# Reading side-chain edits in a minibinder against an aminotransferase

The target is a probable branched-chain-amino-acid aminotransferase from *Granulibacter bethesdensis*, and the binder is a 78-residue minibinder.

Target sequence: MERGTLYSGRAHAMTQPVCWINGQVLPLSEARLSPMDRGAMLGDGVFETILMRHGRLIWAGDHLRRLREGAQVLSIPVPMEEKVMRSGLIALAGAAGLTDAALRLTLTRGEAAKRGIWPPGEPVRPVLYATIAAKAADTLVLPSVRVAVCATTRRNADSPLSRIKSLAYGDAILARQEAERRGAQDAVLLNTRGDVACASAGNVFIGLANGAWVTPALECGILPGLTRARLIPLLKAREEIVSVETLRHASRLLIVNSLGCTMAASIMDGNGESLLATELPFDTDLLYRCMN

Starting binder: GSFYALEYEGYRFILYEDEDGDISVFVFDTDEKVKDALKKIASKLLSKNPDKDVIFIEVSKNEEYYNGFVKKSKFVKL

A model of the two together, with the target as the first chain:
């Protein structure tokens, strides 16, 4: 039976009908973003996806620090203090009636005062807003997926935008669309130098035949993932430049982000497909913990 | 963190104490007179915890939102 009418929401949590925008929690139906907002017009912004488990925002401090760092790269003023942002996210979750959730926090430069890409004109009034979707506490391990090595686009190893969580997600979307056309559920992107970079919305760890783990180094043009940082010591992973050949001979491929992890069941590259071991080598409850 | 429900000077609030001891006050009634109540709440909370922050977050006046907080809250007095 075809499930096309539900394919956008079939396996995904639905956004709740409440949001936090510019310091206020209100019904999503009442939220307004300007048509002149540079986030919508140019992708001129950054975001964070934050896991809530048992009422606690997982790694909130690190998420909000990374948001500020990304804003600094784009020279976007952050319009409120970290403690206020954290409080707003808690208020949002409470209004939604959720203790287990995925929260998405977005910062844009706000309305353009002038047309064009730069300068934006003054005054600059950044927009900060969040949405929330339910996420059951026991969904940190996602079903294994087929993964395609992306051929249609690459991650720019030379751009500072590859090391921040910008709104400019077109390459990830193209990669996921290519994967879908090939019968896969995710893609591995190479960088502009031809080396392994990341999945469409996560960092990758490659399990070698000898049992060792490697993950692409930051100079490969990848997001410095918060899950990645914590998983490196758990797996004793080496950070290095990972070739396509190494990926092609991998025994395991692990994809991680702030909401969970999955082991790839296979890698598709060109006309070939290699099967992978799918047993998860760590306890997700030890990884996804609130440490304060 | 822990949630508490507070009624003070005719207004409804939800207090949330985080792991660091900072207090968030969720404000559902936003008429112009609520500012006086907020100042008193902040003063009393800071007198008990002078090295912590008190943060105010406006929440739309929606009974479902407030009731959702109350279900996980203990009622308290200042």
């Amino acid at each position: 039976m075809e499930r096309g009418t539900l394919y956008s929401g079939r396996a995904h949590a639905m956004t709740q009908p409440v949001c936090w925008i510019n310091g206020q929690v209100l019904p999503l139906s009442e939220a307004r973003l300007s048509p002149m907002d540079r986030g919508a017009m140019l992708g001129d912004g950054v975001f964070e996806t934050i896991l809530m488990r048992h009422g606690r925002l997982i790694w909130a401090g690190d998420h909000l620090r990374r948001l500020r760092e990304g804003a600094q790269v784009l020279s976007i003023p952050v319009p409120m203090e970290e403690k206020v942002m954290r409080s707003g996210l808690i208020a949002l979750a409470g209004a939604a009636g959720l203790t287990d959730a995925a929260l998405r926090l977005t910062l844009t430069r706000g309305e353009a005062a002038k047309r064009g890409i730069w300068p934006p004109g003054e005054p600059v009034r950044p927009v900060l807003y969040a949405t929330i979707a339910a996420k059951a506490a026991d969904t940190l391990v996602l079903p294994s997926v087929r993964v395609a090595v992306c051929a249609t686009t690459r991650r720019n190893a030379d751009s500072p935008l590859s090391r921040i969580k910008s709104l400019a997600y077109g390459d990830a979307i193209l990669a996921r669309q290519e994967a879908e056309r090939r019968g896969a559920q995710d893609a591995v992107l190479l960088n502009t130098r031809g080396d392994v970079a990341c999945a469409s919305a996560g960092n990758v760890f490659i399990g070698l035949a000898n049992g060792a783990w490697v993950t692409p180094a930051l100079e490969c043009g990848i997001l410095p993932g918060l899950t990645r940082a914590r998983l490196i010591p758990l797996l004793k992973a080496r950070e290095e430049i990972v070739s396509v050949e190494t990926l092609r001979h991998a025994s395991r491929l692990l994809i991680v982000n702030s909401l969970g992890c999955t082991m790839a069941a296979s890698i598709m590259d060109g006309n070939g497909e290699s099967l992978l071991a799918t047993e998860l080598p760590f306890d997700t409850d030890l990884l996804y913990r609130c440490m304060n | 963190g822990s949630f508490y429900a507070l009624e003070y000077e005719g207004y409804r609030f939800i207090l949330y104490e985080d792991e660091d001891g900072d207090i968030s006050v969720f404000v559902f009634d936003t008429d112009e007179k609520v500012k006086d109540a907020l100042k008193k709440i902040a003063s009393k909370l800071l007198s008990k915890n002078p090295d912590k922050d008190v943060i105010f977050i406006e929440v739309s006046k929606n009974e479902e939102y407030y009731n959702g907080f109350v279900k996980k809250s203990k009622f308290v007095k200042l």

The site centers on a target helix that includes Lys83, Val84, Ser87, Gly88, Ile90, Ala91, Gly94 and Ala95. The binder lays its β-sheet against this helix, while Tyr65 and Phe69, on its own second helix, cover the end around target Ala95. Alongside, the binder's fourth strand pairs with a target strand running from Gln24 to Pro27. Charged target residues, including Glu30, Arg56 and Glu81, lie around the rim.

All structures and outcomes here are computed rather than measured, with each effect judged by comparing predicted interfaces. Each mutant is made from the best binder so far, called the working design, and is compared with it. Edits always refer to binder residues.

## 1. Val34→Leu

Adding Val34→Leu to the binder should make binding about the same. Position 34 sits in the binder's first helix, where neither valine nor the slightly larger leucine keeps in touch with the target. A conservative swap away from the interface probably has little to act on, and the working design keeps valine.

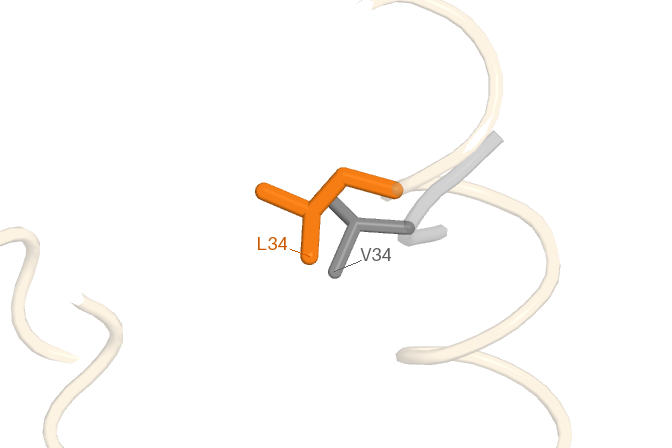
Val34→Leu is shown with the old side chain in gray and the new one in orange; target residues, blue in close-ups, are too distant to appear here. Each close-up shows one of several predicted models, with close polar atoms joined by dashes; the description keeps to bonds found in a majority of the models.

## 2. Asp22→Tyr

The Asp22→Tyr mutant's predicted grip on the target is looser than before. Asp22, on the binder's third strand, forms a salt bridge with target Lys83. Tyrosine instead rests against that lysine and hydrogen-bonds to its backbone and to target Arg86. Elsewhere, binder Tyr65 picks up target Thr15, while binder Ile57 loses target Ala91.

The new contacts apparently do not repay these losses, which suggests that a negative charge suits the neighborhood of the lysine better than a neutral ring. Asp22 stays.

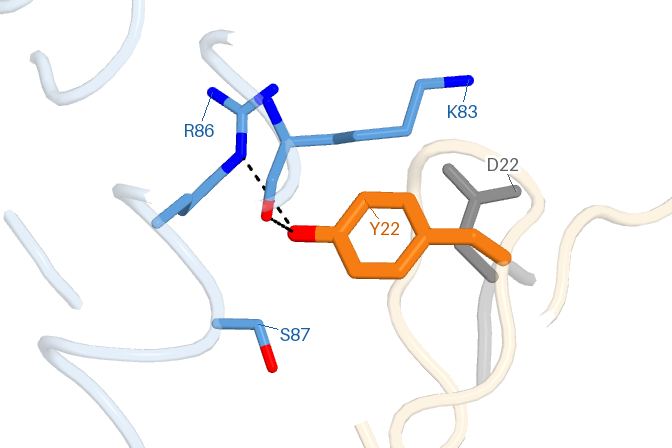
Asp22→Tyr is shown beside target Lys83, Arg86 and Ser87.

## 3. Phe69→Asn

Relative to the working design, Phe69→Asn is predicted to bind far worse. The binder's Phe69 lies over target Ala91, Gly94 and Ala95. Such small residues leave a shallow, nonpolar surface that a broad aromatic ring can cover well.

With asparagine, the binder has no reliable placement on the target, so its new contacts cannot be read. A short, polar amide is probably a poor substitute for that hydrophobic cover. The edit is dropped.

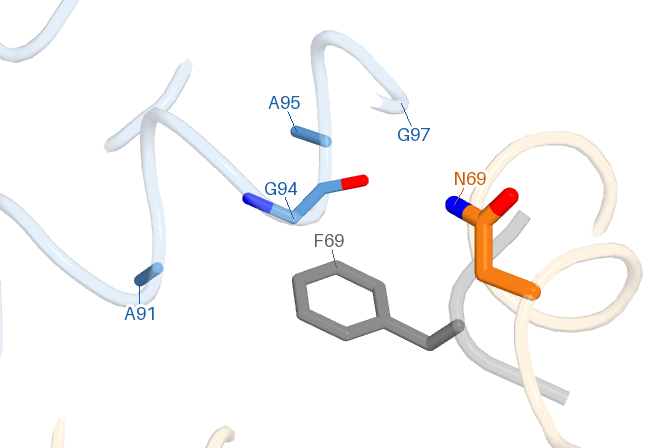
Phe69→Asn, with the mutant laid onto the earlier design's pose, is shown near target Ala91, Gly94, Ala95 and Gly97.

## 4. Ile57→His and Tyr65→Val

Put simply, Ile57→His with Tyr65→Val is expected to make this binder stick much less tightly. Ile57, on the fourth strand, fits against target Ser87, Gly88 and Ala91. Histidine leaves Ala91, reaches target Trp20 and Val84, and hydrogen-bonds to Ser87 and the backbones of Val84 and Gly88. At position 65, valine keeps tyrosine's contact with target Ala95 but loses Val18.

The binder also shifts on the target, so the added hydrogen bonds may reflect a disturbed fit. Neither edit can be blamed alone, and neither is kept.

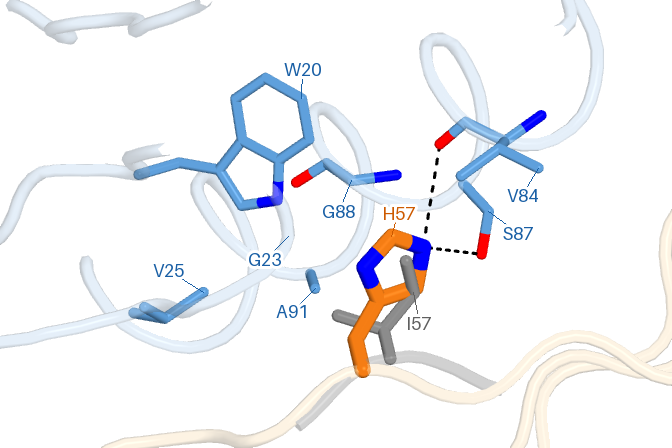
Ile57→His is shown among target Trp20, Val84, Ser87, Gly88 and Ala91.

## 5. Glu19→Ser and Phe69→Leu

Pairing Glu19→Ser with Phe69→Leu is worth a look, because it severely impairs predicted binding. In the working design, Glu19 reaches from a loop to form a salt bridge with target Arg56, and Phe69 covers target Ala91, Gly94 and Ala95.

The mutant cannot be positioned with confidence. Serine removes a charge, and leucine, though hydrophobic, lacks the flat ring. Losing that ring may matter, as it seems to in mutant 3, but this pair does not separate the causes. Both edits are discarded.

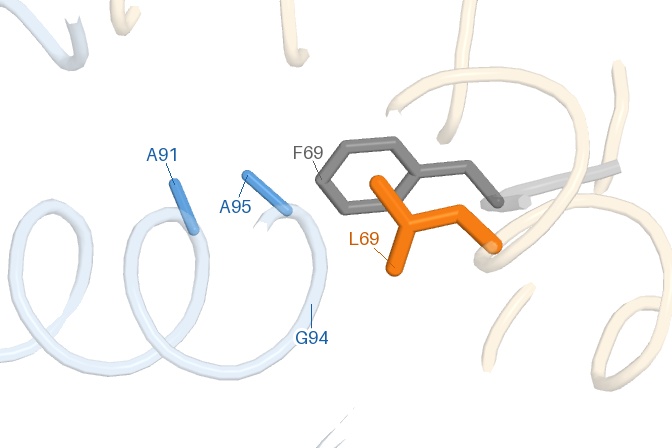
Phe69→Leu is shown against target Ala91, Gly94 and Ala95.

## 6. Tyr65→Phe

The model says Tyr65→Phe leaves the interface about as strong as before. Tyrosine touches target Val18 and Ala95. Phenylalanine retains both and also meets target Gln16, Leu26 and Pro27. The hydroxyl therefore seems dispensable on this largely nonpolar patch, and touching more residues brings no evident gain. The working design keeps Tyr65.

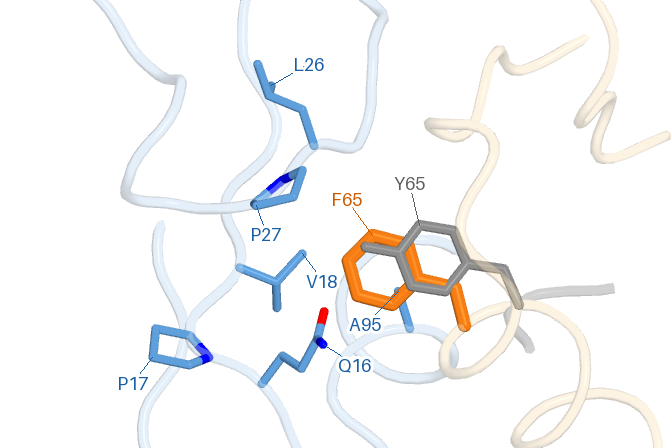
Tyr65→Phe is shown with target Gln16, Val18, Leu26, Pro27 and Ala95.

## 7. Phe3→Leu and Tyr65→Phe

Adding Phe3→Leu and Tyr65→Phe together is expected to make binding much weaker. Phe3, on the first strand, leans on target Ile90, whereas leucine makes no lasting contact. Binder Phe65 touches target Val18, Leu26 and Pro27, but the contact with Ala95 is gone.

Because Tyr65→Phe alone changes little, suspicion falls on Phe3→Leu, either by itself or in this combination. Leucine may be too short to reach the target's Ile90. Neither edit goes forward.

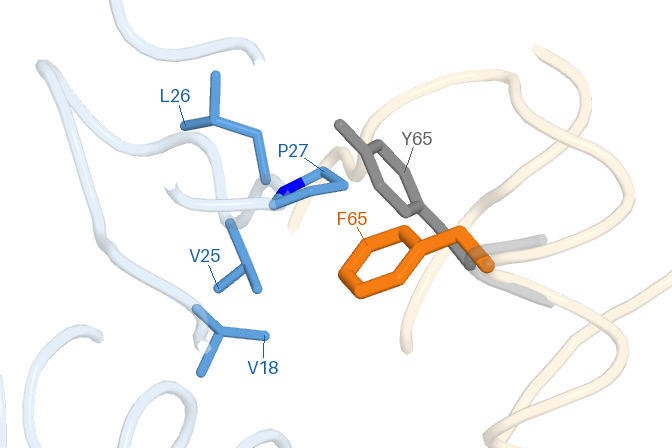
Tyr65→Phe, with the old binder laid onto the new pose, is shown near target Val18, Val25, Leu26 and Pro27.

## 8. Ile57→Phe and Glu58→Phe

With Ile57→Phe and Glu58→Phe, the binder's computed grip is far looser than before. The ring at 57 keeps target Gly88 and Ala91, loses Ser87, and extends to Trp20, Gly23 and Val84. Position 58 retains its backbone hydrogen bond to target Val25 but gives up both packing and a hydrogen bond with target Gln24.

The strand pairing survives, so the cost may come from excess bulk at 57, the lost Gln24 contacts, or both. The working design is unchanged.

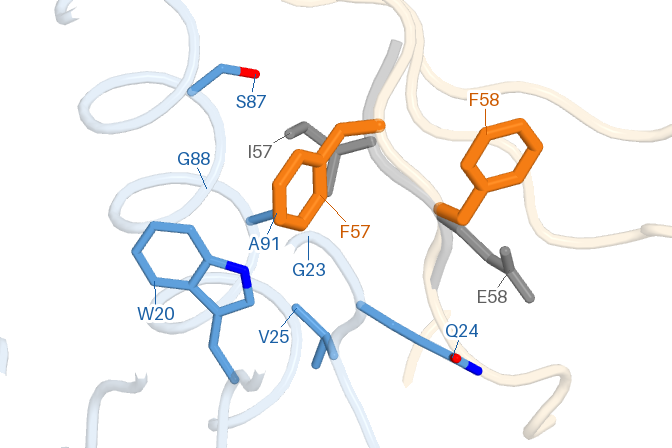
Ile57→Phe and Glu58→Phe are shown with target Trp20, Gly23, Gln24, Val25, Ser87, Gly88 and Ala91.

## 9. Asp53→Arg

Relative to the working design, Asp53→Arg is predicted to bind better. Asp53, on the fourth strand, forms a salt bridge with target Lys83. Arginine reverses the charge and pairs with target Glu81 instead. Meanwhile, binder Asp18 and Asp20 gain salt bridges to Lys83, joining binder Asp22.

The likely benefit is a better distribution of charge: the target's lysine still has acidic partners, and its nearby glutamate now has a basic one. Arg53 enters the working design.

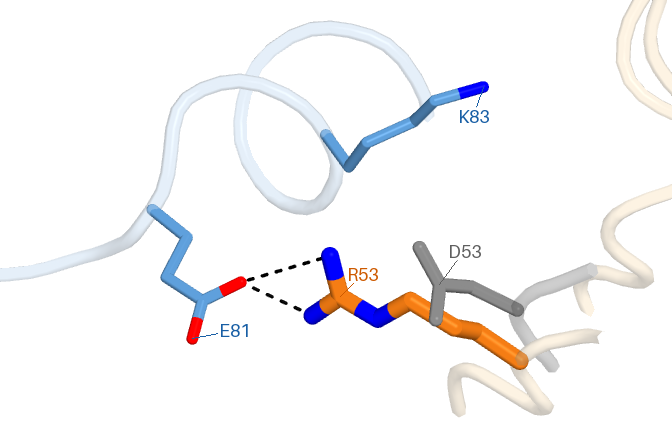
Asp53→Arg is shown beside target Glu81 and Lys83.

## 10. Ile57→Val and Tyr65→Ile

In short, Ile57→Val with Tyr65→Ile is predicted to leave the binder sticking much as before. Valine holds target Ser87 and Ala91 but no longer reaches Gly88. Isoleucine at 65 preserves the contacts with target Val18 and Ala95 and adds Pro27.

Elsewhere, binder Asp22 settles against target Lys83, binder Lys72 hydrogen-bonds to the backbone of target Gly94, and binder Phe69 loses target Ala91. Both replacements are hydrophobic and seem to preserve enough packing, but without a gain they are not adopted.

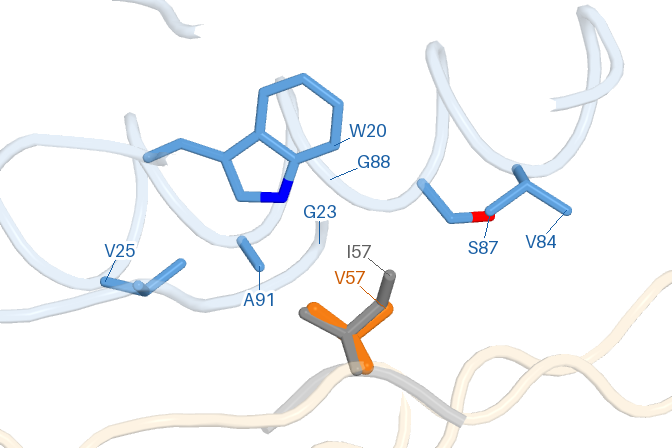
Ile57→Val is shown facing target Ser87, Gly88 and Ala91, with Trp20 and Val25 nearby.

## 11. Glu58→Ser and Val59→Tyr

The combination of Glu58→Ser and Val59→Tyr deserves a look, because it sharply reduces modelled binding. Serine keeps the backbone hydrogen bond to target Val25 but loses glutamate's contact with Gln24. Tyrosine at 59 touches Val25, as valine does, and stretches on to target Ala91 and Ala95, hydrogen-bonding to the Ala91 backbone.

Binder Phe69 loses those same alanines. The tyrosine may be displacing a useful neighbor, although the edit at 58 could also contribute. Both are set aside.

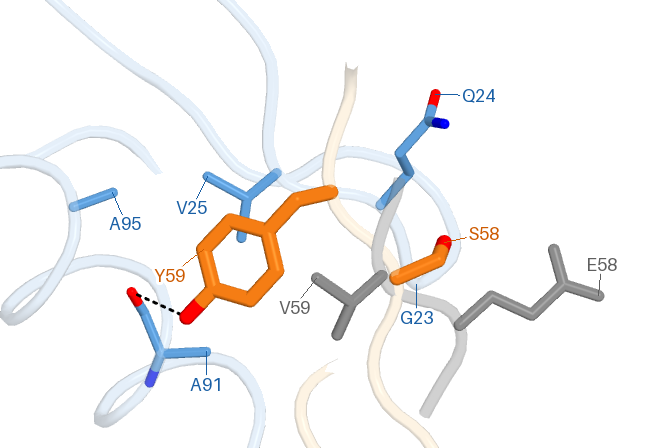
Val59→Tyr and Glu58→Ser are shown with target Gln24, Val25, Ala91 and Ala95.

## 12. Asp18→Gln and Phe26→Thr

According to the model, Asp18→Gln with Phe26→Thr greatly weakens the interface. Asp18, on the second strand, pairs with target Lys83, while Phe26, on the third, covers target Ile90 and Ala91.

No trustworthy bound arrangement emerges for the mutant. Glutamine cannot form a salt bridge, and threonine offers much less nonpolar surface than phenylalanine, so either loss could be responsible. Asp18 and Phe26 remain.

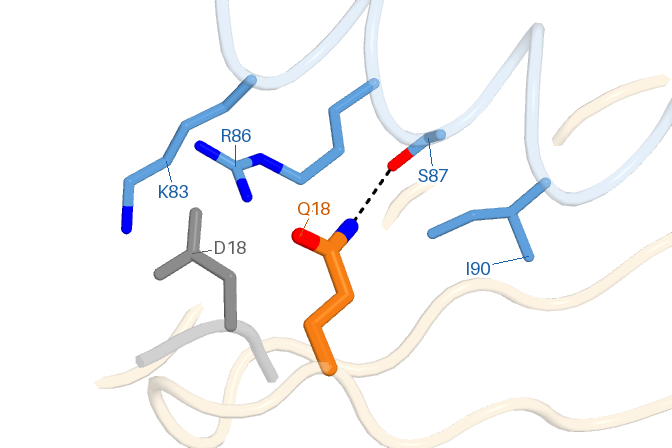
Asp18→Gln is shown near target Lys83, Arg86, Ser87 and Ile90.

## 13. Ser60→Phe

Introducing Ser60→Phe is expected to make binding much weaker. Ser60, in the loop after the fourth strand, makes a backbone hydrogen bond with target Val25 and touches Leu26. Phenylalanine keeps both interactions and adds target Pro27.

These contacts do not explain the drop. A large hydrophobic ring might sit poorly near the charged target Glu30, but that is conjecture. The edit is rejected.

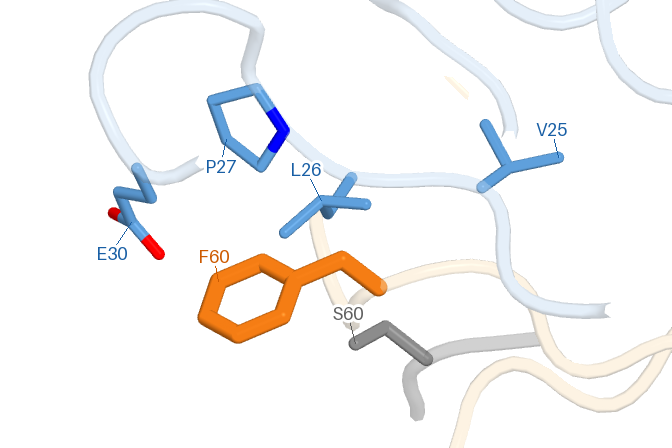
Ser60→Phe is shown alongside target Val25, Leu26, Pro27 and Glu30.

## 14. Ser60→Lys and Gly68→Asn

With Ser60→Lys and Gly68→Asn, the predicted grip on the target is tighter than before. Lysine preserves serine's interactions with target Val25 and Leu26, lies against Pro27, and forms a salt bridge with Glu30. Phenylalanine also reaches Pro27 in mutant 13, so charge and flexibility are more plausible advantages than that contact.

In the binder's second helix, Gly68 has no stable partner on the target. Asparagine hydrogen-bonds to the backbone of target Ala95 and touches Gly97. Either edit or both may supply the gain, and they join the working design together.

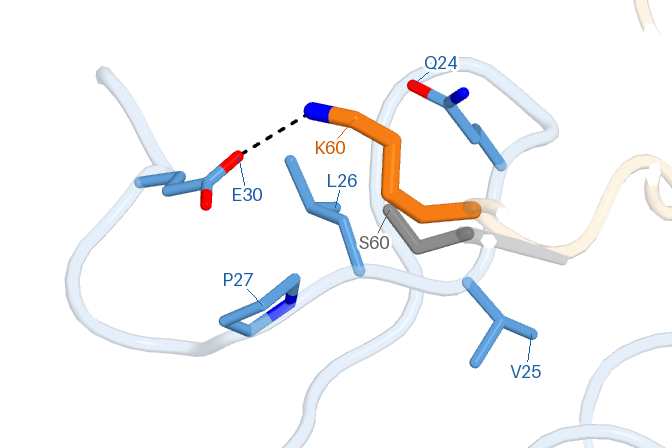
Ser60→Lys is shown alongside target Gln24, Val25, Leu26, Pro27 and Glu30.

## 15. Ile57→Val

Relative to the working design, Ile57→Val is predicted to bind about the same. As in mutant 10, valine keeps target Ser87 and Ala91 and lets go of Gly88. Seen alone, the edit suggests that a compact, branched hydrophobic side chain is enough here, with isoleucine's extra carbon adding little. Ile57 stays.

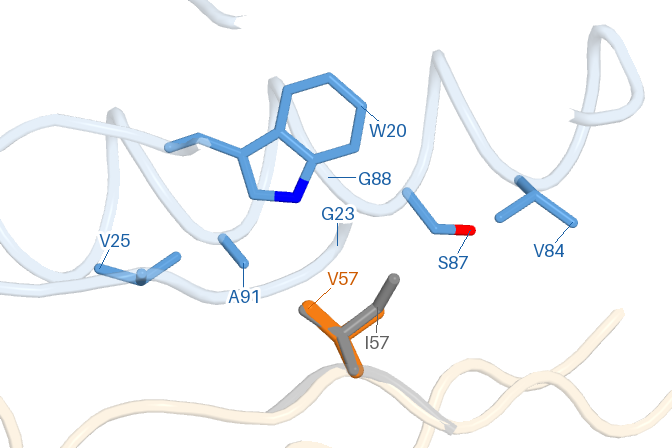
Ile57→Val is shown among target Trp20, Val25, Val84, Ser87, Gly88 and Ala91.

## What this target wants from a binder

The best design overall is mutant 14, which carries Asp53→Arg, Ser60→Lys and Gly68→Asn. It is predicted to bind far better than the starting binder, and its interface is modelled with confidence.

Final binder: GSFYALEYEGYRFILYEDEDGDISVFVFDTDEKVKDALKKIASKLLSKNPDKRVIFIEVKKNEEYYNNFVKKSKFVKL

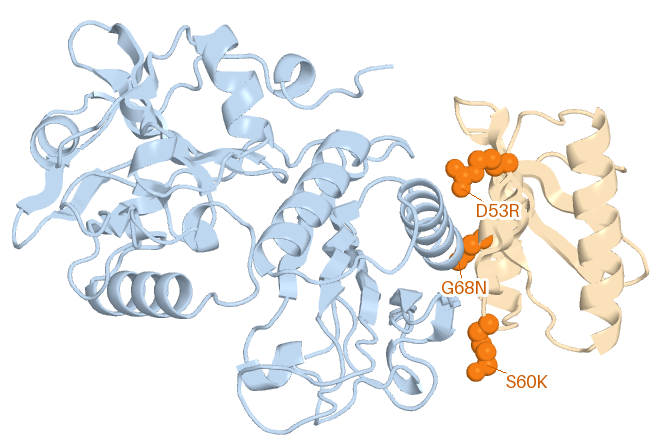
The final complex is shown with the target in pale blue, the binder in pale orange, and the side chains that differ from the start as orange spheres.

The predictions favor aromatic cover over the target helix. Binder Phe3, Tyr16 and Phe26 gather around target Ile90, and binder Phe69 spans target Ala91, Gly94 and Ala95. The evidence is most direct for Phe69, since Phe3 and Phe26 change only in paired edits and Tyr16 is untested. Binder position 57 accepts isoleucine or valine, while position 65 accepts tyrosine, phenylalanine or, alongside Val57, isoleucine. The backbones of binder residues 58 and 60 hold the strand pairing at target Val25.

At the rim, the predictions favor complementary polar groups: aspartates at binder positions 18, 20 and 22 for target Lys83, and arginine at 53 for target Glu81. They also favor, as a pair, lysine at 60 for target Glu30 and asparagine at 68 for the backbone of target Ala95.

They argue against shrinking the aromatic residues at binder positions 3, 26 and 69, and against placing tyrosine at 22 or phenylalanine at 60. Mutants with rings at 57, 58 or 59 also fare poorly, though each carries a second edit. Extra contacts alone are an unreliable guide: the favored designs preserve the hydrophobic center and add matched polar partners around it.